Nanobody variants against a bacterial Fido domain-containing protein

An aspartate on the first helix of this target, a bacterial Fido domain-containing protein, lay amid a cluster of CDR2 residues from the starting nanobody. Every structure and binding outcome here was computed rather than measured.

Target sequence: MDKALILALYEDVVAASGGVFGVRDEGLLESALARPLNRFLYEGVDDLLELAATYAVGVARNHPFVDGNKRVAFIALGQFLLDNRVILTASDEEATAMMLSVATGAMDIAMLAEWLRLKSVAL

Starting nanobody: EVQLVESGGGVVQPGRSLRLSCAASGFTLSDYIMHWVRQAPGKGLEWIGNIMLRGIIIYNPSLKSLVTISRDDSTNTLYLQMNSLRAEDTAIYYCARGGPFSMFVYNPDGAEYWGKGTLVTVSS

The predicted pose of the binder on its target:
């Protein structure tokens, strides 16, 4: 996942919606974006949906931005899936509830991967 | 009230181009993620792409060489340009207004507001 692309998408979403734009901790952002590749290479995780969930949980919990961390977490998740020809089929309401659960800690990577299995489709 | 009205559909020959319009009222297009979606006869919804608030455009990778999304903020109108049309592009084309987490739309509940659609038939 390209950090520059995520920052461009983040700026689009946060600035237009009136949120406070800013990277609170660049190291935490870089860590969250690197985690899926590290899990693939070194932890033997090759399940696409588990890797996608790693992006979302990482951004939502590392809290690298001043504002919009849940939305950026969702953007990272969605862009990773799209790059691999998978698209979410969840309603806006379902996605909102899911991202809240991720942010509060109620949903971990494995639970989110299972949710994605039910709420995504191959292109 | 929020309203989306698609237009520009019709019968076209294969190989031709067509531009669809989506006139929005009751809100400013640039305040929302806006989507184009289509449904071929007997099939599910297929997400074509979106345009984000500041104009970043994301396409379905399977369609990105065939389509161009644009937005005219001065007329509050969203456009879908389609080129080199094929019989499989026959579908009802919808524009849709997304909520805060609607980067992709693949089912009717994926977006908050929908137009009534405009039919495109690609036929010789």
């Amino acid at each position: 996942m390209d950090k520059a692309l995520i920052l461009a998408l983040y700026e689009d979403v946060v600035a237009a919606s009136g949120g406070v734009f800013g990277v609170r901790d660049e190291g935490l952002l870089e860590s969250a974006l690197a985690r899926p590749l590290n899990r693939f290479l070194y932890e033997g995780v090759d399940d696409l949906l588990e890797l996608a969930a790693t992006y979302a949980v990482g951004v939502a919990r590392n809290h690298p931005f001043v504002d919009g961390n849940k939305r950026v977490a969702f953007i990272a998740l969605g862009q990773f899936l799209l790059d691999n020809r998978v698209i979410l089929t969840a309603s806006d309401e379902e996605a909102t509830a899911m991202m809240l659960s991720v942010a509060t800690g109620a949903m971990d990577i494995a639970m989110l991967a299972e949710w994605l299995r039910l709420k995504s489709v191959a292109l | 009230e929020v309203q989306l009205v698609e237009s520009g559909g019709g019968v076209v020959q294969p190989g031709r181009s067509l531009r669809l319009s989506c006139a929005a009222s009751g809100f400013t297009l640039s305040d929302y993620i806006m989507h184009w979606v289509r449904q071929a006869p007997g099939k599910g919804l297929e997400w074509i792409g979106n345009i984000m608030l500041r104009g970043i455009i994301i396409y379905n990778p399977s369609l990105k060489s065939l389509v161009t999304i644009s937005r005219d903020d001065s007329t509050n109108t969203l456009y879908l340009q389609m080129n080199s049309l094929r019989a499989e592009d026959t579908a009802i084309y919808y524009c849709a207004r997304g909520g805060p987490f609607s980067m992709f739309v693949y089912n009717p509940d994926g977006a908050e507001y929908w137009g009534k659609g405009t039919l495109v038939t690609v036929s010789s």

That aspartate was Asp12 (numbering is sequential along each chain, with no antibody scheme). The binder's CDR3 covered a second, largely nonpolar patch, including target Phe74, Ile75, Gly78 and Leu82, and reached the strand at Ile87. The binder's framework also met target Leu82, Arg85, Ile87 and Leu123. Each mutant was built on and compared with the best design so far, called the template.

1. Alanine in place of Leu53 and leucine in place of Arg54, both in CDR2, seemed inconsequential for predicted binding. Ala53 no longer reached target Ala16, and Leu54 traded a salt bridge with target Glu11 for packing against Glu11 and Ala15. Both kept their backbone hydrogen bonds to target Asp12, and the new packing may have offset the losses. The starting design remained the template.

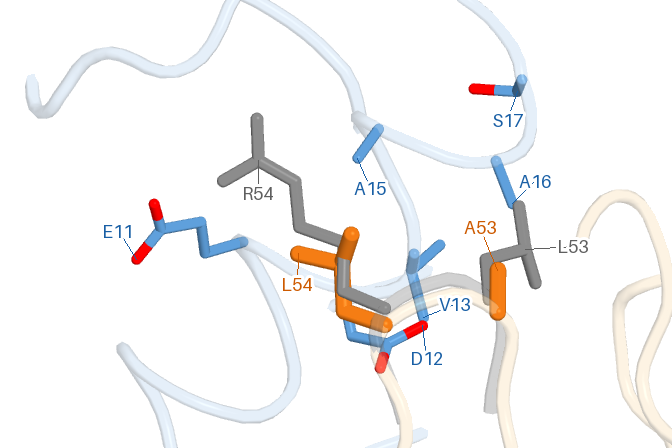
Leucine in place of Arg54 and alanine in place of Leu53, with old side chains gray, new ones orange, and target residues including Glu11, Asp12 and Ala16 blue. Only one of the repeated predictions is pictured each time, with dashes for its possible hydrogen bonds; the description keeps to bonds found in a majority of the models.

2. With histidine in place of Leu53 and leucine in place of Tyr106 in CDR3, the binder was expected to bind more tightly. His53 kept leucine's contacts and added packing and a hydrogen bond with target Asp12, a natural partner for a polar ring. Leu106 exchanged packing on target Ile87 and Thr89 for a backbone-to-backbone hydrogen bond with Leu88. Neither edit was tested alone, and both entered the template.

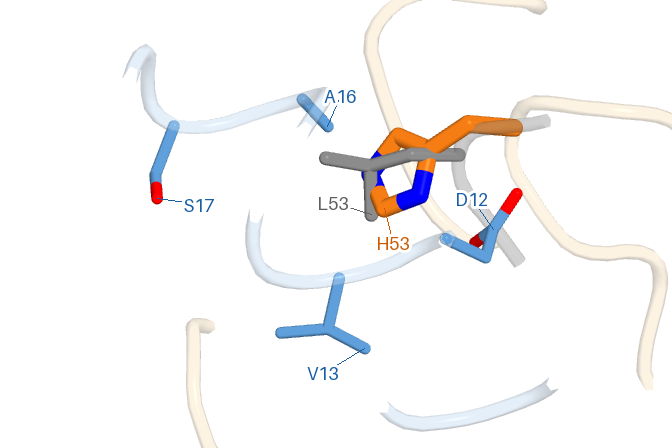
Histidine in place of Leu53, beside target Asp12 and Ala16.

3. Predicted affinity fell when the binder carried arginine in place of Met52, in CDR2, and leucine in place of His53. Arg52 kept methionine's contacts with target Leu9 and Asp12 and formed a salt bridge to the latter. Leu53, however, lay against target Ala15 and Ala16 without hydrogen bonding to Asp12. The new charge pair apparently did not cover the losses, and the template stood.

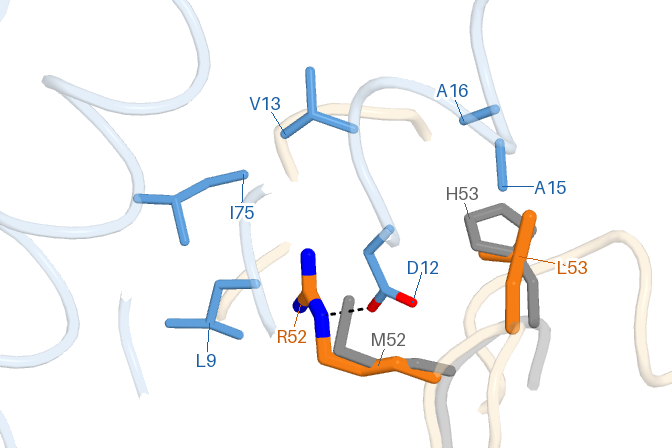
Leucine in place of His53 and arginine in place of Met52, near target Leu9, Asp12 and Ala16.

4. Arginine in place of Met52 and glutamine in place of Gly110 rendered the modelled binder less sticky toward the target. Arg52 again paired with target Asp12 but left Leu9. In CDR3, where glycine had only grazed target Ser91, Gln110 hydrogen bonded to the backbone of Leu88, Thr89 and Ala90. Binder Phe101 and Ser102 lost their backbone bonds to target Asp92, so the gains may have come at the loop's expense. Neither edit was kept.

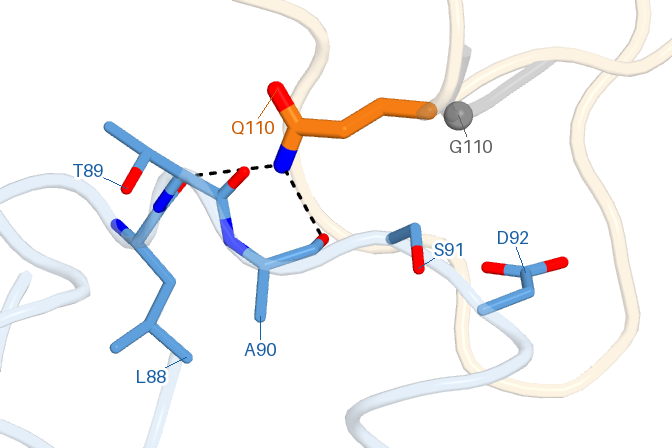
Glutamine in place of Gly110, alongside target Leu88 through Asp92.

5. For leucine in place of Ile33, the predicted outcome was a loss of affinity. Neither side chain at this CDR1 position made a lasting contact with the target, so the contacts did not explain the result. Ile33 stayed.

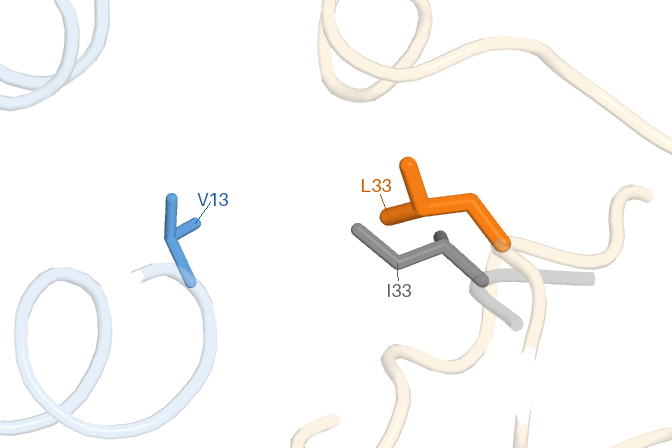
Leucine in place of Ile33, shown with target Val13.

6. Leucine in place of Phe104 appeared unfavorable to predicted binding. The CDR3 phenylalanine had rested on target Ile75, Gly78, Gln79 and Leu82, whereas leucine only brushed Gly78, Ile87 and Leu88. A glycine leaves a hollow on a helix face, and leucine was probably too small to cover this one as the ring had. The template kept Phe104.

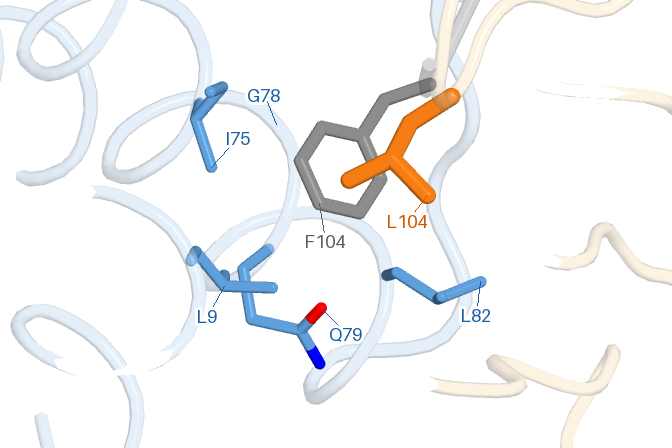
Leucine in place of Phe104, with target Ile75, Gly78, Gln79 and Leu82.

7. With lysine in place of Met52 and histidine in place of Ser102 in CDR3, the binder was expected to bind far less tightly. Met52 had touched target Leu9 and Asp12, and the Ser102 backbone had bonded to target Asp92. The mutant could not be placed reliably on the target, leaving no new contacts to interpret. Both edits were dropped.

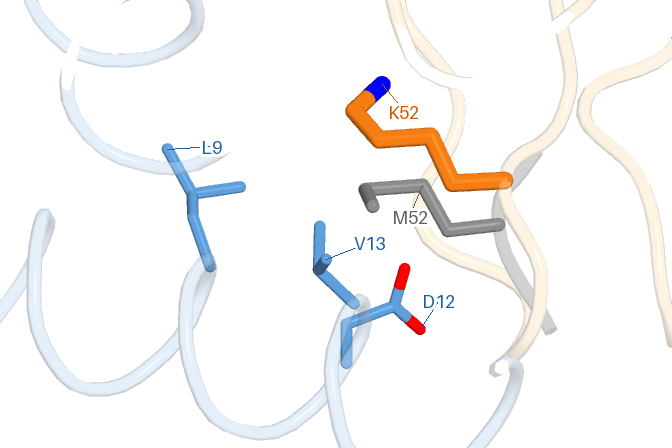
Lysine in place of Met52, with target Leu9, Asp12 and Val13.

8. Computed affinity dropped when the binder carried histidine in place of Met52 and methionine in place of Val105. In CDR3, Met105 extended valine's contact with target Leu88 to Phe74, Ala90, Ser91, Asp92 and Ala95. His52, though, scarcely reached target Leu9 and Asp12. Looser packing on the first helix may have outweighed the wider CDR3 contact, and the template was unchanged.

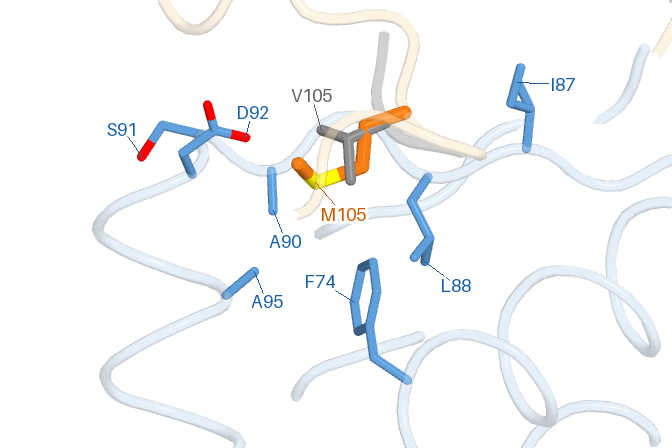
Methionine in place of Val105, among target Phe74, Leu88, Asp92 and Ala95.

9. Leucine in place of Phe104 and tryptophan in place of Asn107 made the binder less sticky in the prediction. Of phenylalanine's target contacts, Leu104 retained only Gly78. Asn107 had hydrogen bonded to the backbone of target Thr89, a job suited to a small amide, while tryptophan found no stable partner. Leu104 had already fared worse alone, so tryptophan's share was unclear. Neither was retained.

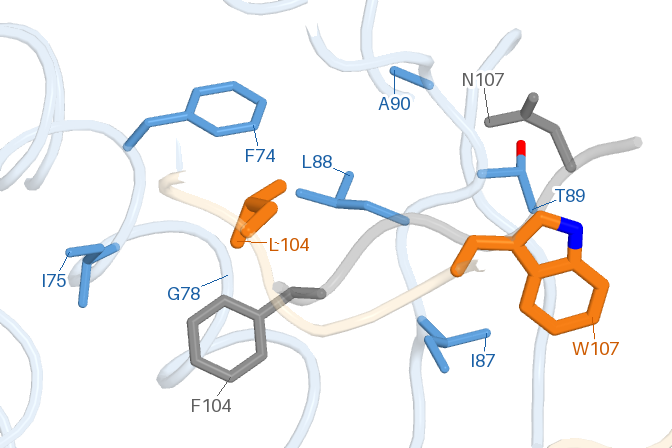
Leucine in place of Phe104 and tryptophan in place of Asn107, with target Gly78, Ile87 and Thr89.

10. Tryptophan in place of Met52 brought a predicted gain of affinity. The indole kept methionine's contacts with target Leu9 and Asp12 and added Val13 and Ile75, while binder Ile58 picked up target Leu5. A broad, mostly nonpolar ring plausibly suited this spot because it could span hydrophobic side chains from neighboring helices. Trp52 joined the template.

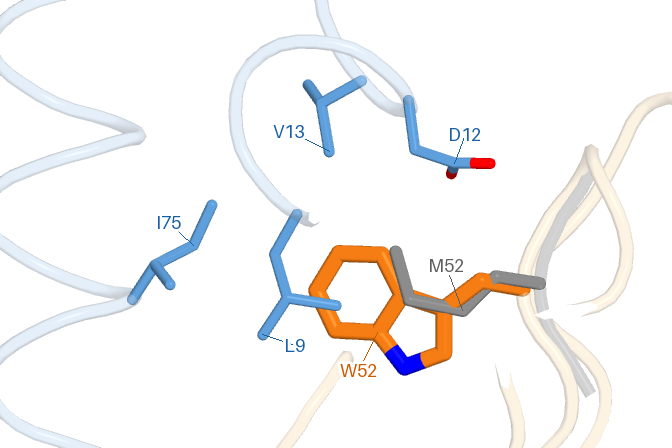
Tryptophan in place of Met52, with target Leu9, Asp12, Val13 and Ile75.

11. Lysine in place of Trp52 and arginine in place of His53 seemed strongly unfavorable to modelled binding. Lys52 held only target Leu9, giving up Asp12, Val13 and Ile75. Arg53 preserved histidine's packing and formed a salt bridge with target Asp12. Replacing a broad ring with a thin, charged chain over nonpolar surface likely contributed to the loss. The template stayed as it was.

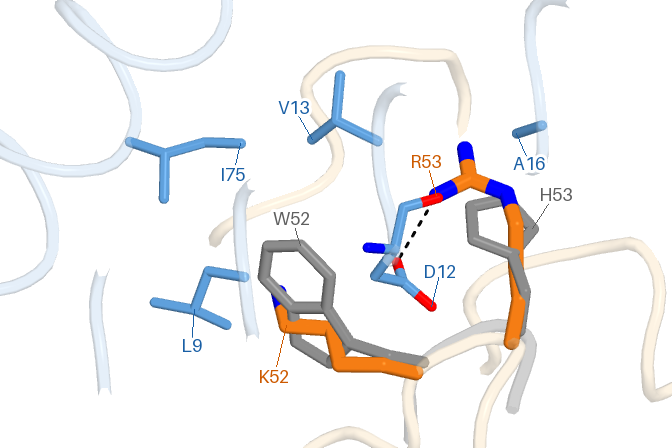
Arginine in place of His53 and lysine in place of Trp52, near target Leu9, Asp12 and Ala16.

12. With arginine in place of Trp52 and isoleucine in place of Leu106, much weaker binding was expected. Arg52 made a salt bridge to target Asp12 but lost Leu9, Val13 and Ile75, and binder Arg54 lost its bridge to target Glu11. Ile106 kept target Ile87 and added Thr89, so the contacts pointed toward position 52 as the likelier cause. Neither edit went forward.

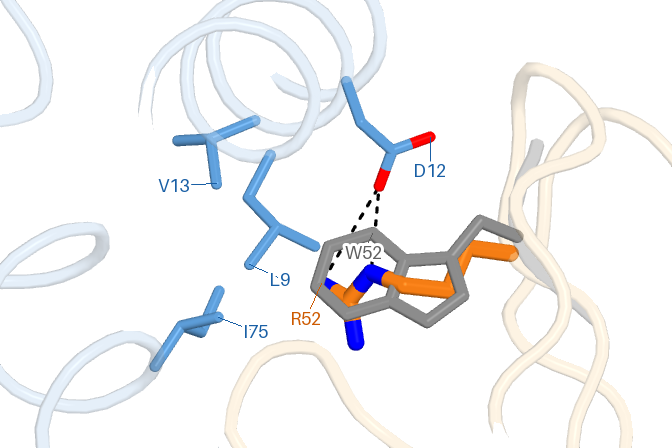
Arginine in place of Trp52, with target Leu9, Asp12, Val13 and Ile75.

13. Predicted affinity rose when the binder carried glutamine in place of Phe104 and tyrosine in place of Leu106. The pose shifted, and position 106 moved from target Ile87 onto the helix face that Phe104 had occupied. There tyrosine covered target Phe74, Ile75, Gly78, Gln79 and Leu82, hydrogen bonding to Gln79 and the Ile75 backbone. Gln104 lay against target Phe74 and Asp92, bonding to the Ala90 backbone and, through its own backbone, to Asp92. One ring apparently took over from another, and the edits entered the template together.

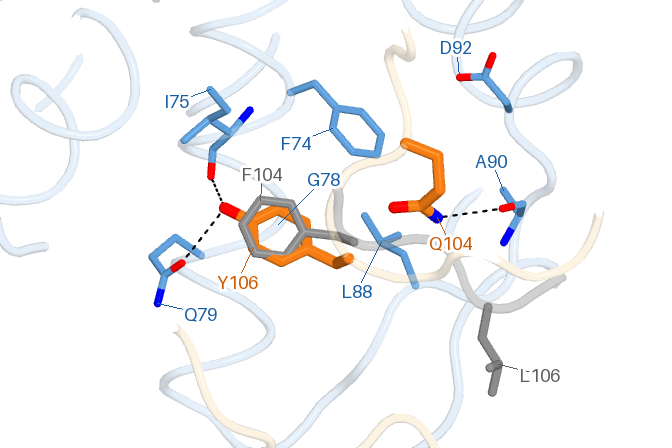
Glutamine in place of Phe104 and tyrosine in place of Leu106, with the old binder laid onto the new pose near target Phe74, Gly78, Gln79 and Asp92.

14. Arginine in place of Trp52 rendered the modelled binder far less sticky. A salt bridge with target Asp12 replaced all the packing on Leu9, Asp12, Val13 and Ile75, and binder His53 lost its packing and backbone bond with Asp12. As a lone edit, this was the clearest sign that position 52 favored nonpolar coverage over charge pairing. Trp52 stayed.

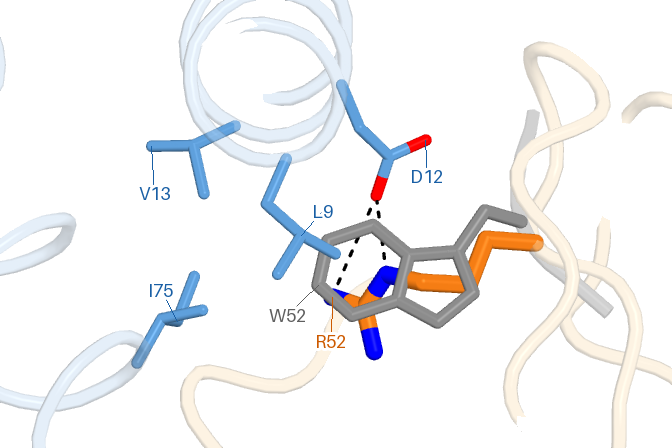
Arginine in place of Trp52, beside target Leu9, Asp12, Val13 and Ile75.

15. For alanine in place of His53 and serine in place of Tyr106, the prediction was a large loss of affinity. Ala53 kept only its backbone bond to target Asp12. Ser106 gave up tyrosine's whole helix patch and merely skimmed target Ile87 and Leu88, while binder Ser102 and Met103 also lost backbone bonds. Shrinking both side chains probably loosened both patches at once, and the mutant was set aside.

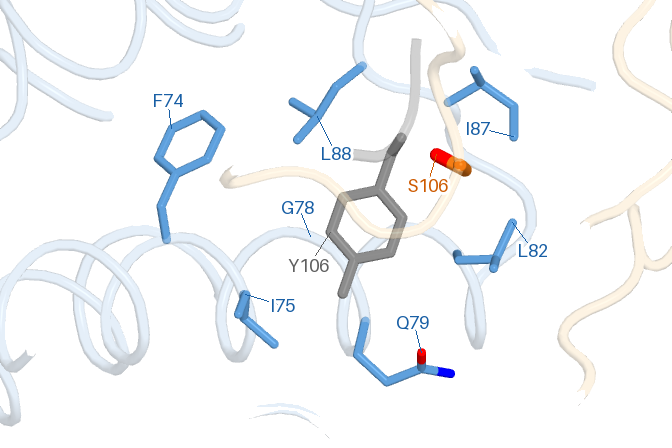
Serine in place of Tyr106, with target Phe74, Gly78, Gln79, Ile87 and Leu88.

16. Leucine in place of Phe101 and threonine in place of Ser102 appeared unfavorable to computed binding. In a shifted pose, Leu101 met target Phe74 and Asp92 instead of Ser17, and Thr102 bonded to target Asp92 where serine's backbone had bonded to Arg71. Binder Met103 slid from target Lys70 and Arg71 toward Ile75 and Gly78. These modest edits seemingly reseated CDR3 less well, and neither was kept.

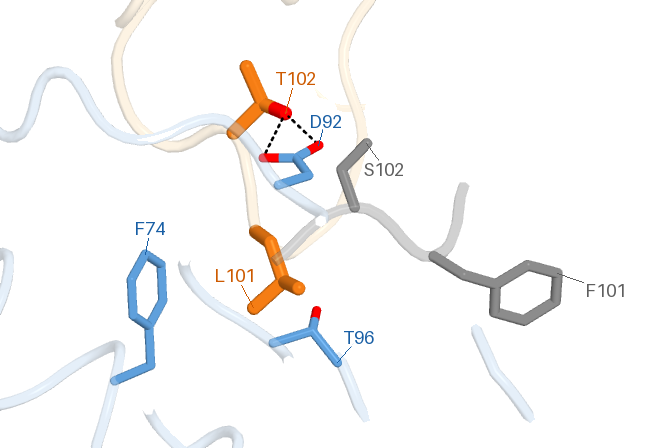
Leucine in place of Phe101 and threonine in place of Ser102, with the old binder laid onto the new pose near target Phe74, Asp92 and Thr96.

17. With arginine in place of His53 and proline in place of Asn107, the binder was expected to hold less tightly. Arg53 again formed a salt bridge with target Asp12, but binder Trp52 lost target Ile75. Proline, which cannot donate a hydrogen bond, gave up asparagine's bonds to the backbone of target Leu88 and Thr89. Either edit could have been responsible, and the template stood.

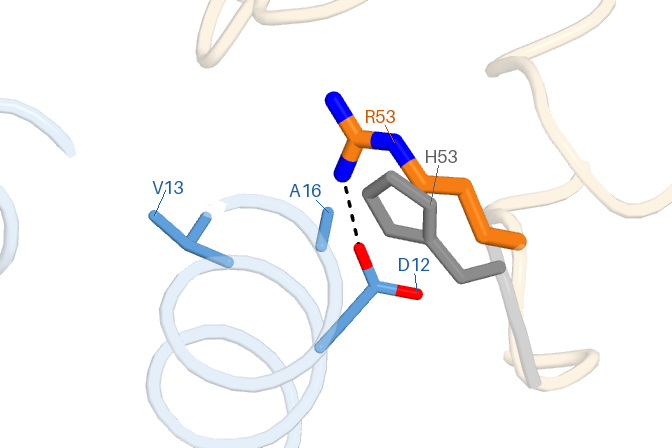
Arginine in place of His53, beside target Asp12, Val13 and Ala16.

18. Predicted affinity fell sharply when the binder carried isoleucine in place of Trp52 and methionine in place of Ile56, both in CDR2. Ile52 reached only target Asp12, losing Leu9, Val13 and Ile75. Met56 kept target Ala8 and Leu9 and added Leu5, which binder Ile58 lost. This suggested that position 52 needed reach as well as hydrophobicity, although neither edit was isolated. Both were discarded.

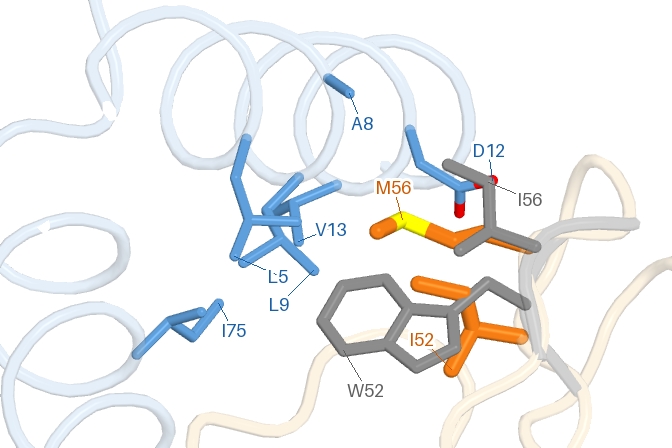
Methionine in place of Ile56 and isoleucine in place of Trp52, with target Leu5, Leu9, Asp12 and Ile75.

The best design was mutant 13, whose predicted binding ranked far above the start and whose interface was modelled with confidence. It carried tryptophan in place of Met52, histidine in place of Leu53 and glutamine in place of Phe104. Its Tyr106 matched the starting sequence but sat on a different part of the target.

Final nanobody: EVQLVESGGGVVQPGRSLRLSCAASGFTLSDYIMHWVRQAPGKGLEWIGNIWHRGIIIYNPSLKSLVTISRDDSTNTLYLQMNSLRAEDTAIYYCARGGPFSMQVYNPDGAEYWGKGTLVTVSS

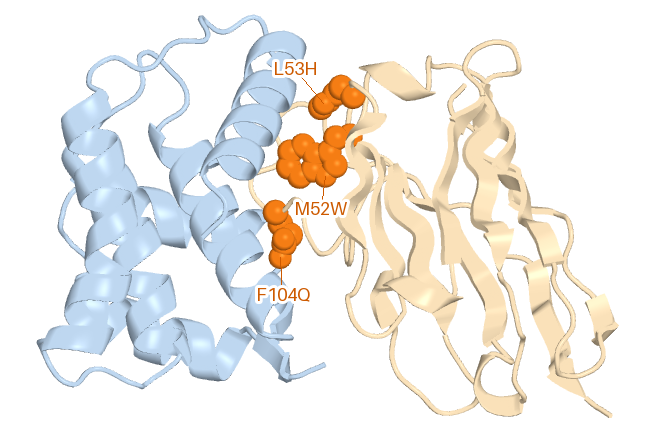
The final complex, with the target pale blue, the binder pale orange and side chains that differ from the start as orange spheres.

On the target's first helix, the predictions favored a large aromatic at binder position 52, spanning target Leu9, Asp12 and Val13 and reaching across to Ile75. Target Asp12 was served by hydrogen bonds from binder His53 and the CDR2 backbone, with binder Ile56 and Ile58 covering nonpolar surface nearby. The salt bridge from binder Arg54 to target Glu11 looked replaceable in the one pairing tried.

On the second patch, the predictions favored an aromatic ring over target Gly78, supplied by binder Phe104 or, better, by Tyr106 paired with Gln104. The best design also had binder Met103 packed around target Phe74 and Ala95, and a small hydrogen bonding side chain, Asn107, at the backbone of target Leu88 and Thr89.

The predictions argued against charged or smaller residues at binder position 52, leaving target Gly78 without a ring, and leucine at binder position 33. No mutant that added a salt bridge to target Asp12 improved predicted binding, so a new contact here had to be weighed against the packing and hydrogen bonds lost with it.